# Changes to a nanobody modelled against a RelE/ParE family toxin

The target is a type II toxin-antitoxin system RelE/ParE family toxin from Actinomycetes.

Target sequence: MSDQSYRIEVSGSAMRALSRLPEKMADAVLRFLDGPLTENPMRVTKPLGAELDSMRSGYVGIAYRVLVRIDEDKRVVQVMRIAHRADAYRPF

Starting nanobody, numbered sequentially along the chain: EVQLVESGGGLVQAGGFLRLSCELRGSTLSGVAMAWFRQAPGKEREFVAGMISANLVFEFVKGRFTISRDNAKSTVYLQMSSLKPEDTAIYFCARSSTGRINRWGLGFAYWGRGTQVTVSS

The two are predicted to dock like this:
Amino acid sequence: MSDQSYRIEVSGSAMRALSRLPEKMADAVLRFLDGPLTENPMRVTKPLGAELDSMRSGYVGIAYRVLVRIDEDKRVVQVMRIAHRADAYRPF
Amino acid sequence: EVQLVESGGGLVQAGGFLRLSCELRGSTLSGVAMAWFRQAPGKEREFVAGMISANLVFEFVKGRFTISRDNAKSTVYLQMSSLKPEDTAIYFCARSSTGRINRWGLGFAYWGRGTQVTVSS
């Protein structure tokens, strides 16, 4: 059970953001989503506070962030935002 | 030759459910992205759901449509629930043009003929 991968569900808005990234960066995000994030989302993300306290942030390179919600019971990670760090933590 | 064969469409009442199937022939599911698109009359074809791997899923109709795969049968499914009249469309299965998709903007090169889903109120 603890070794089972998480299902990663990417929201429509996050998917559109991903489609606008340069190819190399989009590939790096996909590798993060399909590897470390599916294997151990709690280990590879950091909790957020304030208006974002239900969410966690994953890092893809220096410049990009992946904001997620993790459902431990269902073993599902919802990817809510993929954005440059300058814009990633704005309220929803 | 790569072929995609959709099935499972039909007429269903609102609130109902359907499961669409897409059999991939002439290729394995390994290393390719599979997706479902739909096109309603007078509208552009739009993305519904996709899978890059067994665990990485992209969904536009959150909470109602679930994509899954059976690698042994080379088949991808779209489980549709809580159907609404606005879900009425021709549903198409698609496969990526390469063994790996770097981004959705690279497109899908292989398409099925589609299966009609009609949801009555």

Every structure and binding outcome described here is a computer prediction rather than a measurement.

1. We begin with glycine in place of Glu59, in the binder's CDR2, and its predicted consequence for complex formation: essentially none. The glutamate forms a salt bridge with the target's Arg7 but also sits near the target's Glu9, a like charge. Glycine gives up both and only grazes the target's Val10, so perhaps attraction and repulsion roughly cancel here. The starting design remains our parent sequence, the one we build on.

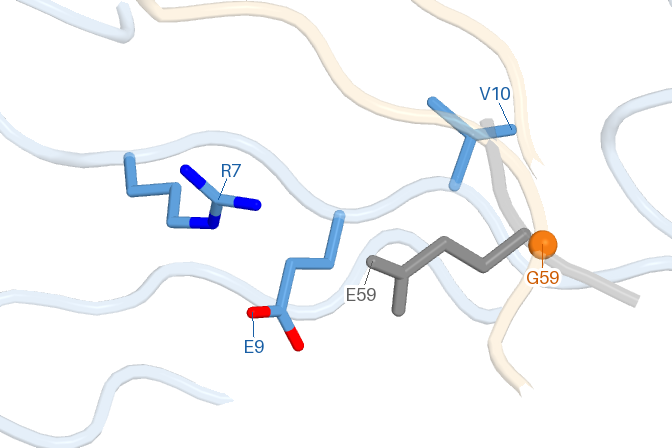
Glycine in place of Glu59, with the old side chain gray, the new residue orange and the target's Arg7, Glu9 and Val10 blue. Each close-up shows one of several predicted models, with close polar atoms joined by dashes; the text counts only contacts that most of the models share.

2. Next, in CDR3, come methionine in place of Ile101 and glutamate in place of Arg103. In the model, the pair seems to help. Ile101 only brushes the target's Leu30, whereas methionine rests against the target's Met15. Arg103 donates a hydrogen bond to the target's backbone at Leu21; glutamate instead forms a salt bridge with the target's Arg16. Both contacts make chemical sense, but we cannot divide the credit. This variant becomes the parent sequence.

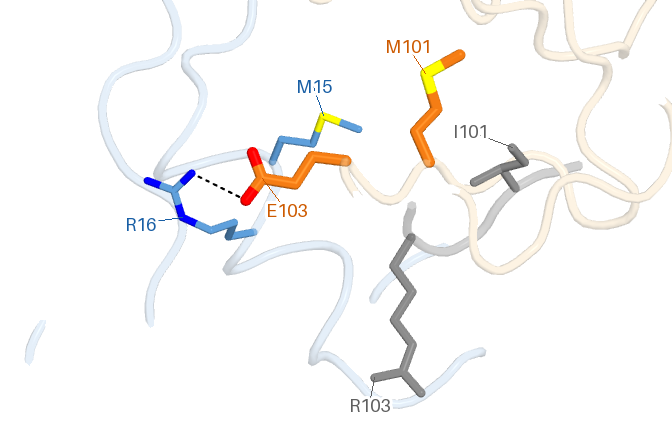
Methionine in place of Ile101 and glutamate in place of Arg103 by the target's Met15 and Arg16, with the old binder laid onto the new pose.

3. The thing to know about isoleucine in place of Leu56, in CDR2, is that it greatly weakens the predicted interaction. Both isomers lie against the target's Ile8, Leu33 and Asp34. Elsewhere, the backbone of binder Ile67 loses its hydrogen bond to the target's Arg7, while binder Asn55 and Arg100 gain contacts. That hardly explains so large a loss, though this mostly hydrophobic patch may be sensitive to shape. We keep leucine.

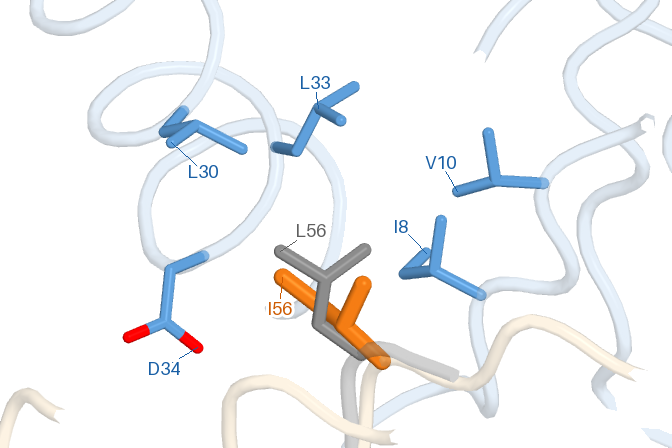
Isoleucine in place of Leu56, among the target's Ile8, Val10, Leu30, Leu33 and Asp34.

4. Engineered into the parent sequence, asparagine in place of Glu59 preserves predicted binding. The salt bridge to the target's Arg7 goes, as does the like charge beside its Glu9, and the neutral amide makes only glancing contact with its Val10 and Gly12. Taken with glycine, this suggests the salt bridge brings little net benefit. With nothing gained, Glu59 stays.

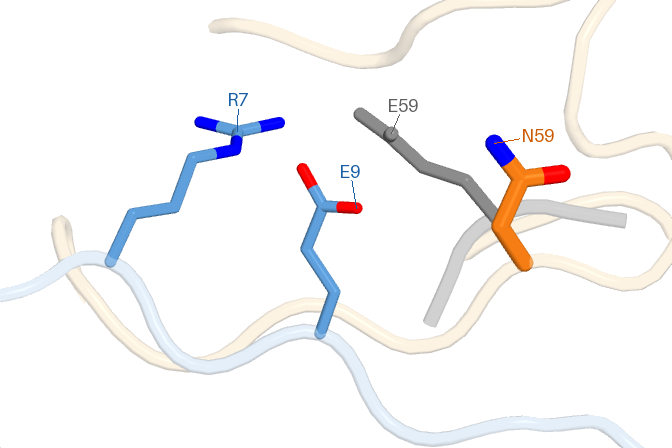
Asparagine in place of Glu59, near the target's Arg7 and Glu9.

5. Isoleucine in place of Leu56, together with tyrosine in place of Asn102 in CDR3, is expected to weaken binding severely. Isoleucine again keeps leucine's neighbours. Asn102 only skims the target's Met15 and Ser19, while the tyrosine ring spreads across the target's Leu18, Ser19, Glu23 and Ala26. Isoleucine alone already costs a great deal, so we learn only that this extra contact does not rescue it. We take neither change.

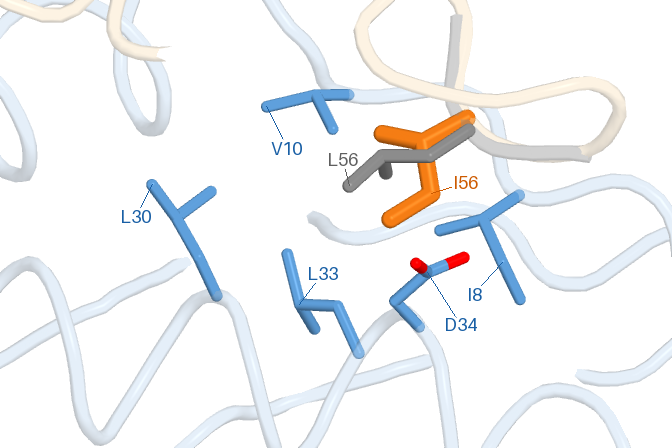
Isoleucine in place of Leu56, shown with the target's Ile8, Val10, Leu30, Leu33 and Asp34.

6. In the variant with aspartate in place of Ala54, in CDR2, predicted recognition of the target is improved over the parent sequence. Neither residue holds a steady contact with the target, so the contacts offer no explanation. Aspartate might favor a useful loop conformation, but that is conjecture. We carry it into the new parent sequence.

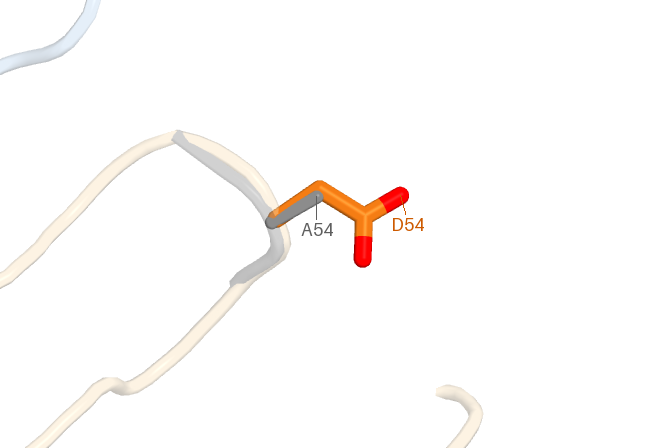
Aspartate in place of Ala54, with no target residue close enough to be drawn.

7. Now isoleucine in place of Phe58, in CDR2, and its predicted consequence: a large loss. The phenyl ring lies against the target's Val10, Met15 and Leu18, a hydrophobic patch where a strand meets a helix. With isoleucine, the model cannot place the binder with confidence, so we have no new contacts to read. Presumably a smaller, branched side chain cannot stand in for the broad ring. Phe58 stays.

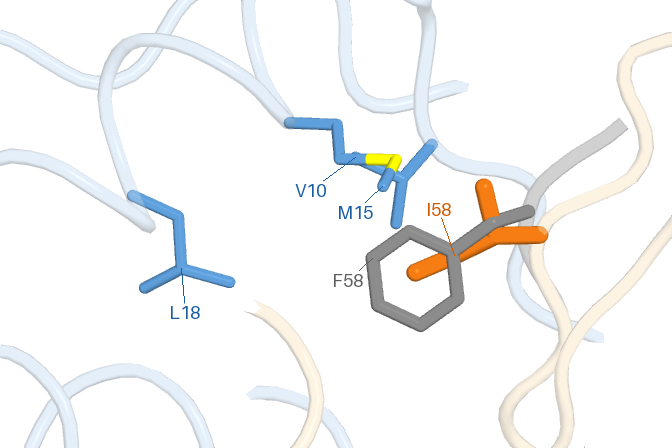
Isoleucine in place of Phe58, with the target's Val10, Met15 and Leu18.

8. Tyrosine in place of Val57, one position earlier, seems to hurt predicted binding badly. Valine lies against the target's Arg7 and Glu9, and its backbone hydrogen-bonds to that of the target's Ile8 and Val10, as in a β-sheet. Tyrosine keeps those bonds and the Arg7 contact but loses Glu9. Farther off, binder Glu103 loses its salt bridge with the target's Arg16. The bulky ring may shift how the whole binder sits, and we keep valine.

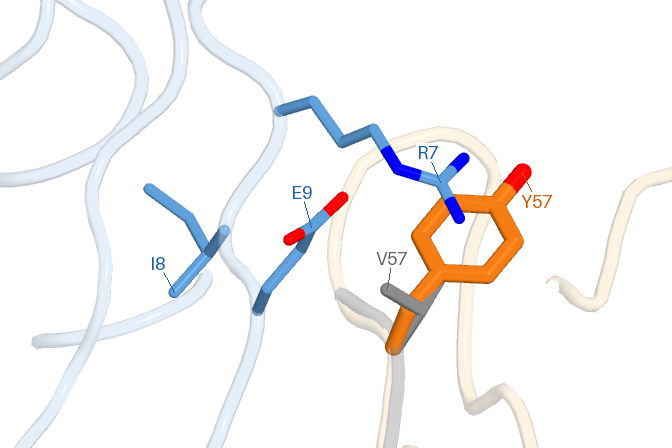
Tyrosine in place of Val57, beside the target's Arg7, Ile8 and Glu9.

9. The thing to know about proline in place of Met101, combined with serine in place of Asn102, is that it weakens the modelled interaction. Proline keeps methionine's contact with the target's Met15 and adds Leu18, while serine settles against the target's Ser19, which asparagine only brushes. Yet the salt bridge from binder Glu103 to the target's Arg16 disappears. Proline restricts the backbone and could reshape CDR3, though either change may be responsible. Both are dropped.

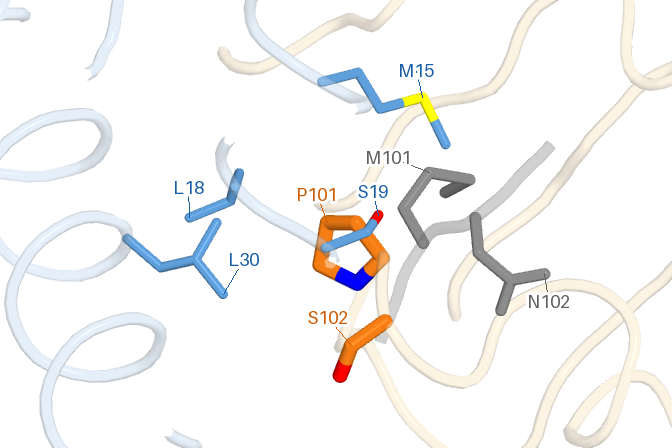
Proline in place of Met101 and serine in place of Asn102, with the target's Met15, Leu18, Ser19 and Leu30.

10. Introduced together into CDR2, tyrosine in place of Asn55 and valine in place of Leu56 preserve predicted binding. Tyrosine keeps asparagine's backbone hydrogen bond with the target's Ile8 and adds contact with its Ser5 and Thr38. Valine meets the target's Ile8, Leu33 and Asp34, just as leucine does. Position 55 may accept a ring because it binds through its backbone. Since valine also branches at the β-carbon, branching alone seems not to explain the isoleucine result. The parent sequence stands.

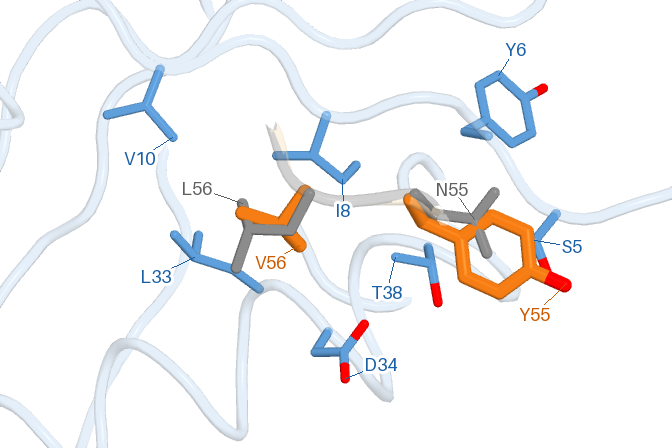
Tyrosine in place of Asn55 and valine in place of Leu56, with the target's Ser5, Tyr6, Ile8, Val10, Leu33, Asp34 and Thr38.

11. Threonine in place of Ser53, also in CDR2, is expected to weaken binding. Both hydroxyls hydrogen-bond to the target's Asp34, but threonine also presses against that residue, and binder Leu56 loses its own contact with it. The likely reading is that the added methyl group crowds a spot that suits a small hydrogen-bond donor. We keep serine.

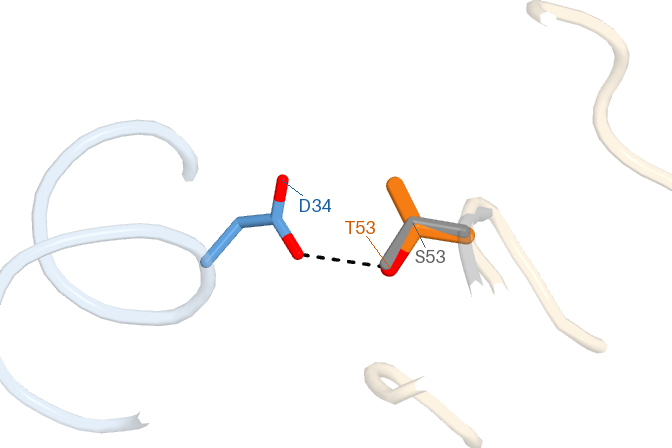
Threonine in place of Ser53, next to the target's Asp34.

12. In the variant with arginine in place of Gly99, in CDR3, modelled recognition of the target is better than in the parent sequence. Glycine makes no lasting contact, whereas the long, positive side chain of arginine reaches the target's Asp34 and forms a salt bridge. That acid already accepts a hydrogen bond from binder Ser53, and now it has a counter-charge too. Since this change comes alone, the bridge is a plausible cause of the gain. Arg99 joins the parent sequence.

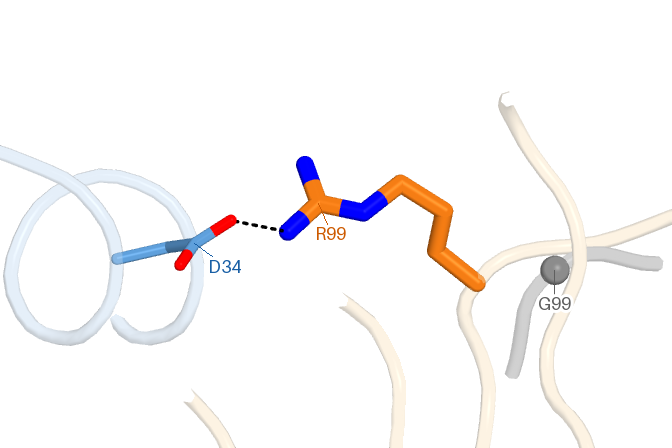
Arginine in place of Gly99, with the target's Asp34.

13. Here are aspartate in place of Glu103 and tryptophan in place of Phe108, both in CDR3, and their predicted consequence: a large loss. Glutamate lies along the target's Arg16 and pairs with its charge. Aspartate, one methylene shorter, holds no steady contact, which suggests that reach matters as well as charge. Neither aromatic residue at 108 engages the target, though tryptophan could disturb the loop from within. We cannot separate the effects, and we keep neither change.

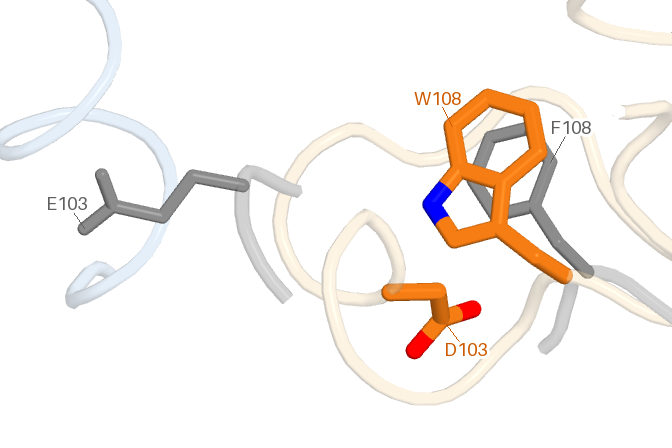
Aspartate in place of Glu103 and tryptophan in place of Phe108, with the old binder laid onto the new pose and no target residue close enough to be drawn.

14. Serine in place of Asn102, paired with aspartate in place of Glu103, seems to hurt in the model. Asparagine's light touch on the target's Met15 and Ser19 is gone, and aspartate again fails to hold the target's Arg16. That salt bridge is missing from both aspartate variants, which makes it a reasonable suspect, although neither tests aspartate alone. The parent sequence is unchanged.

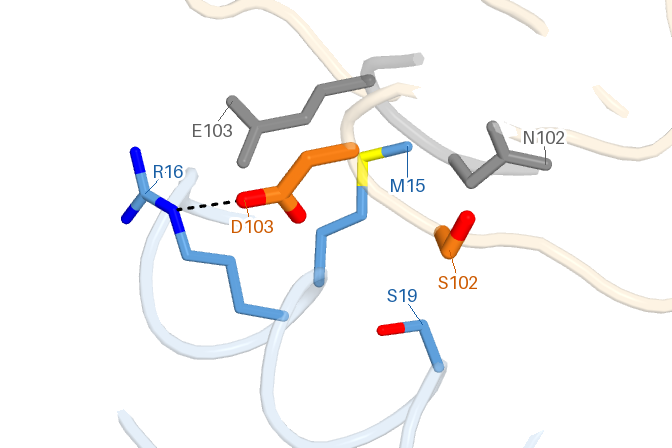
Serine in place of Asn102 and aspartate in place of Glu103, with the target's Met15, Arg16 and Ser19.

15. The thing to know about methionine in place of Phe58 is that it sharply weakens the predicted interaction. Methionine touches the target's Val10 and Met15, just as phenylalanine does in the current parent sequence, so the contacts alone do not account for the drop. A flexible chain probably covers this patch less well than a flat, rigid ring. We retain phenylalanine.

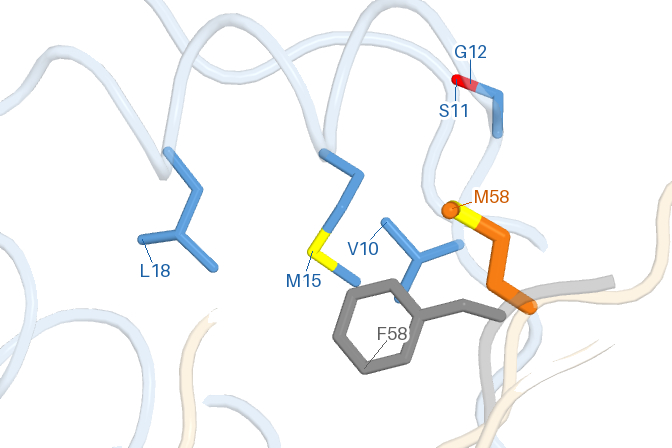
Methionine in place of Phe58, with the target's Val10, Ser11, Gly12, Met15 and Leu18.

16. Placed in the parent sequence on its own, valine in place of Leu56 leaves predicted binding about where it is. The contacts with the target's Ile8, Leu33 and Asp34 persist, and binder Ile52 and Asn55 pick up the target's Leu30 and Thr38, respectively. Perhaps valine is small enough to fit where isoleucine's extra carbon sits awkwardly, but the contacts do not distinguish them. Leucine stays.

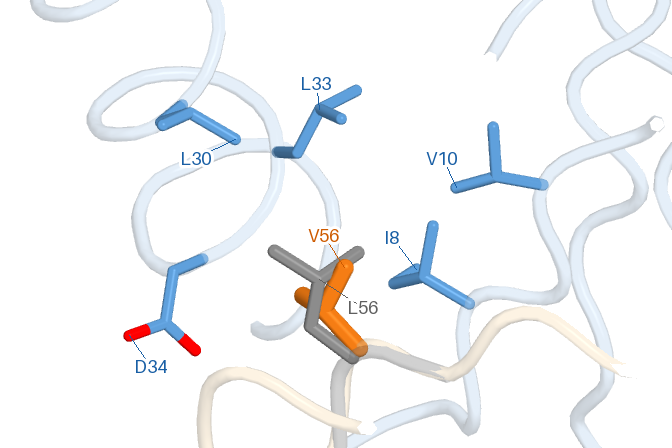
Valine in place of Leu56, among the target's Ile8, Val10, Leu30, Leu33 and Asp34.

17. Leucine in place of Phe58 is expected to weaken binding greatly. Like the ring, it meets the target's Val10 and Met15, but the CDR3 contacts rearrange: binder Met101 moves from the target's Met15 to Leu30, and binder Glu103 lets go of the target's Arg16. With isoleucine, methionine and leucine all faring so poorly, hydrophobicity alone appears insufficient here. We keep Phe58.

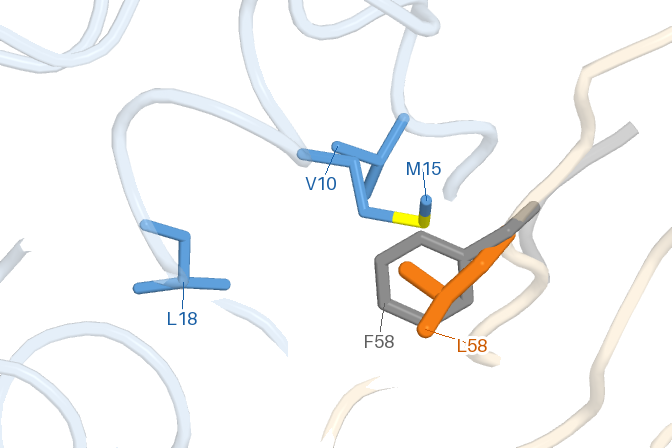
Leucine in place of Phe58, with the target's Val10, Met15 and Leu18.

The best design overall, then, carries aspartate in place of Ala54, arginine in place of Gly99, methionine in place of Ile101 and glutamate in place of Arg103. It is predicted to bind far better than the starting nanobody, and its interface is modelled with confidence.

Final sequence: EVQLVESGGGLVQAGGFLRLSCELRGSTLSGVAMAWFRQAPGKEREFVAGMISDNLVFEFVKGRFTISRDNAKSTVYLQMSSLKPEDTAIYFCARSSTRRMNEWGLGFAYWGRGTQVTVSS

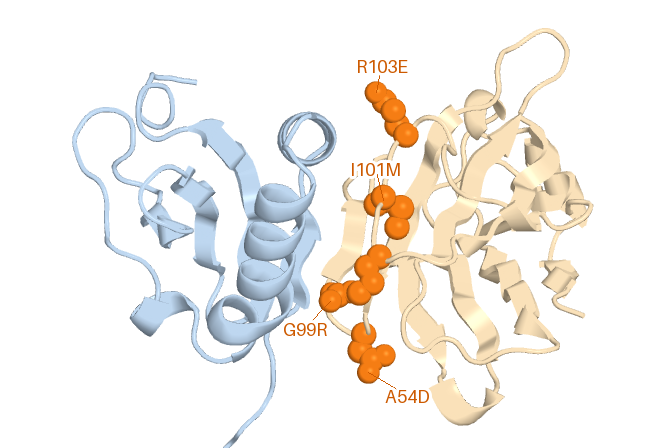
The whole final complex, with the target pale blue, the binder pale orange and the side chains that differ from the start as orange spheres.

So what does this target want from a binder? The predictions favor a CDR2 that pairs, through the backbone of positions 55 and 57, with the target's strand at Ile8 and Val10. Along that stretch they favor leucine or valine at 56, a compact valine at 57 and phenylalanine at 58, its ring against the target's Val10 and Met15. Binder Met101 and the framework residues Phe47 and Phe60 complete the hydrophobic cover over that methionine.

Around this core, the predictions favor complementary polar groups: serine at 53 and arginine at 99 for the target's Asp34, and probably glutamate at 103, long enough to reach the target's Arg16. Aspartate at 54 helps for reasons we cannot see, while positions 55 and 59 appear tolerant.

They argue against aliphatic or methionine replacements for Phe58, isoleucine at 56, tyrosine at 57 and threonine at 53. Proline at 101, serine at 102, aspartate at 103 and tryptophan at 108 also deserve caution, though we have seen them only in combination. And as positions 56 and 58 show, touching the same target residues does not guarantee the same predicted binding.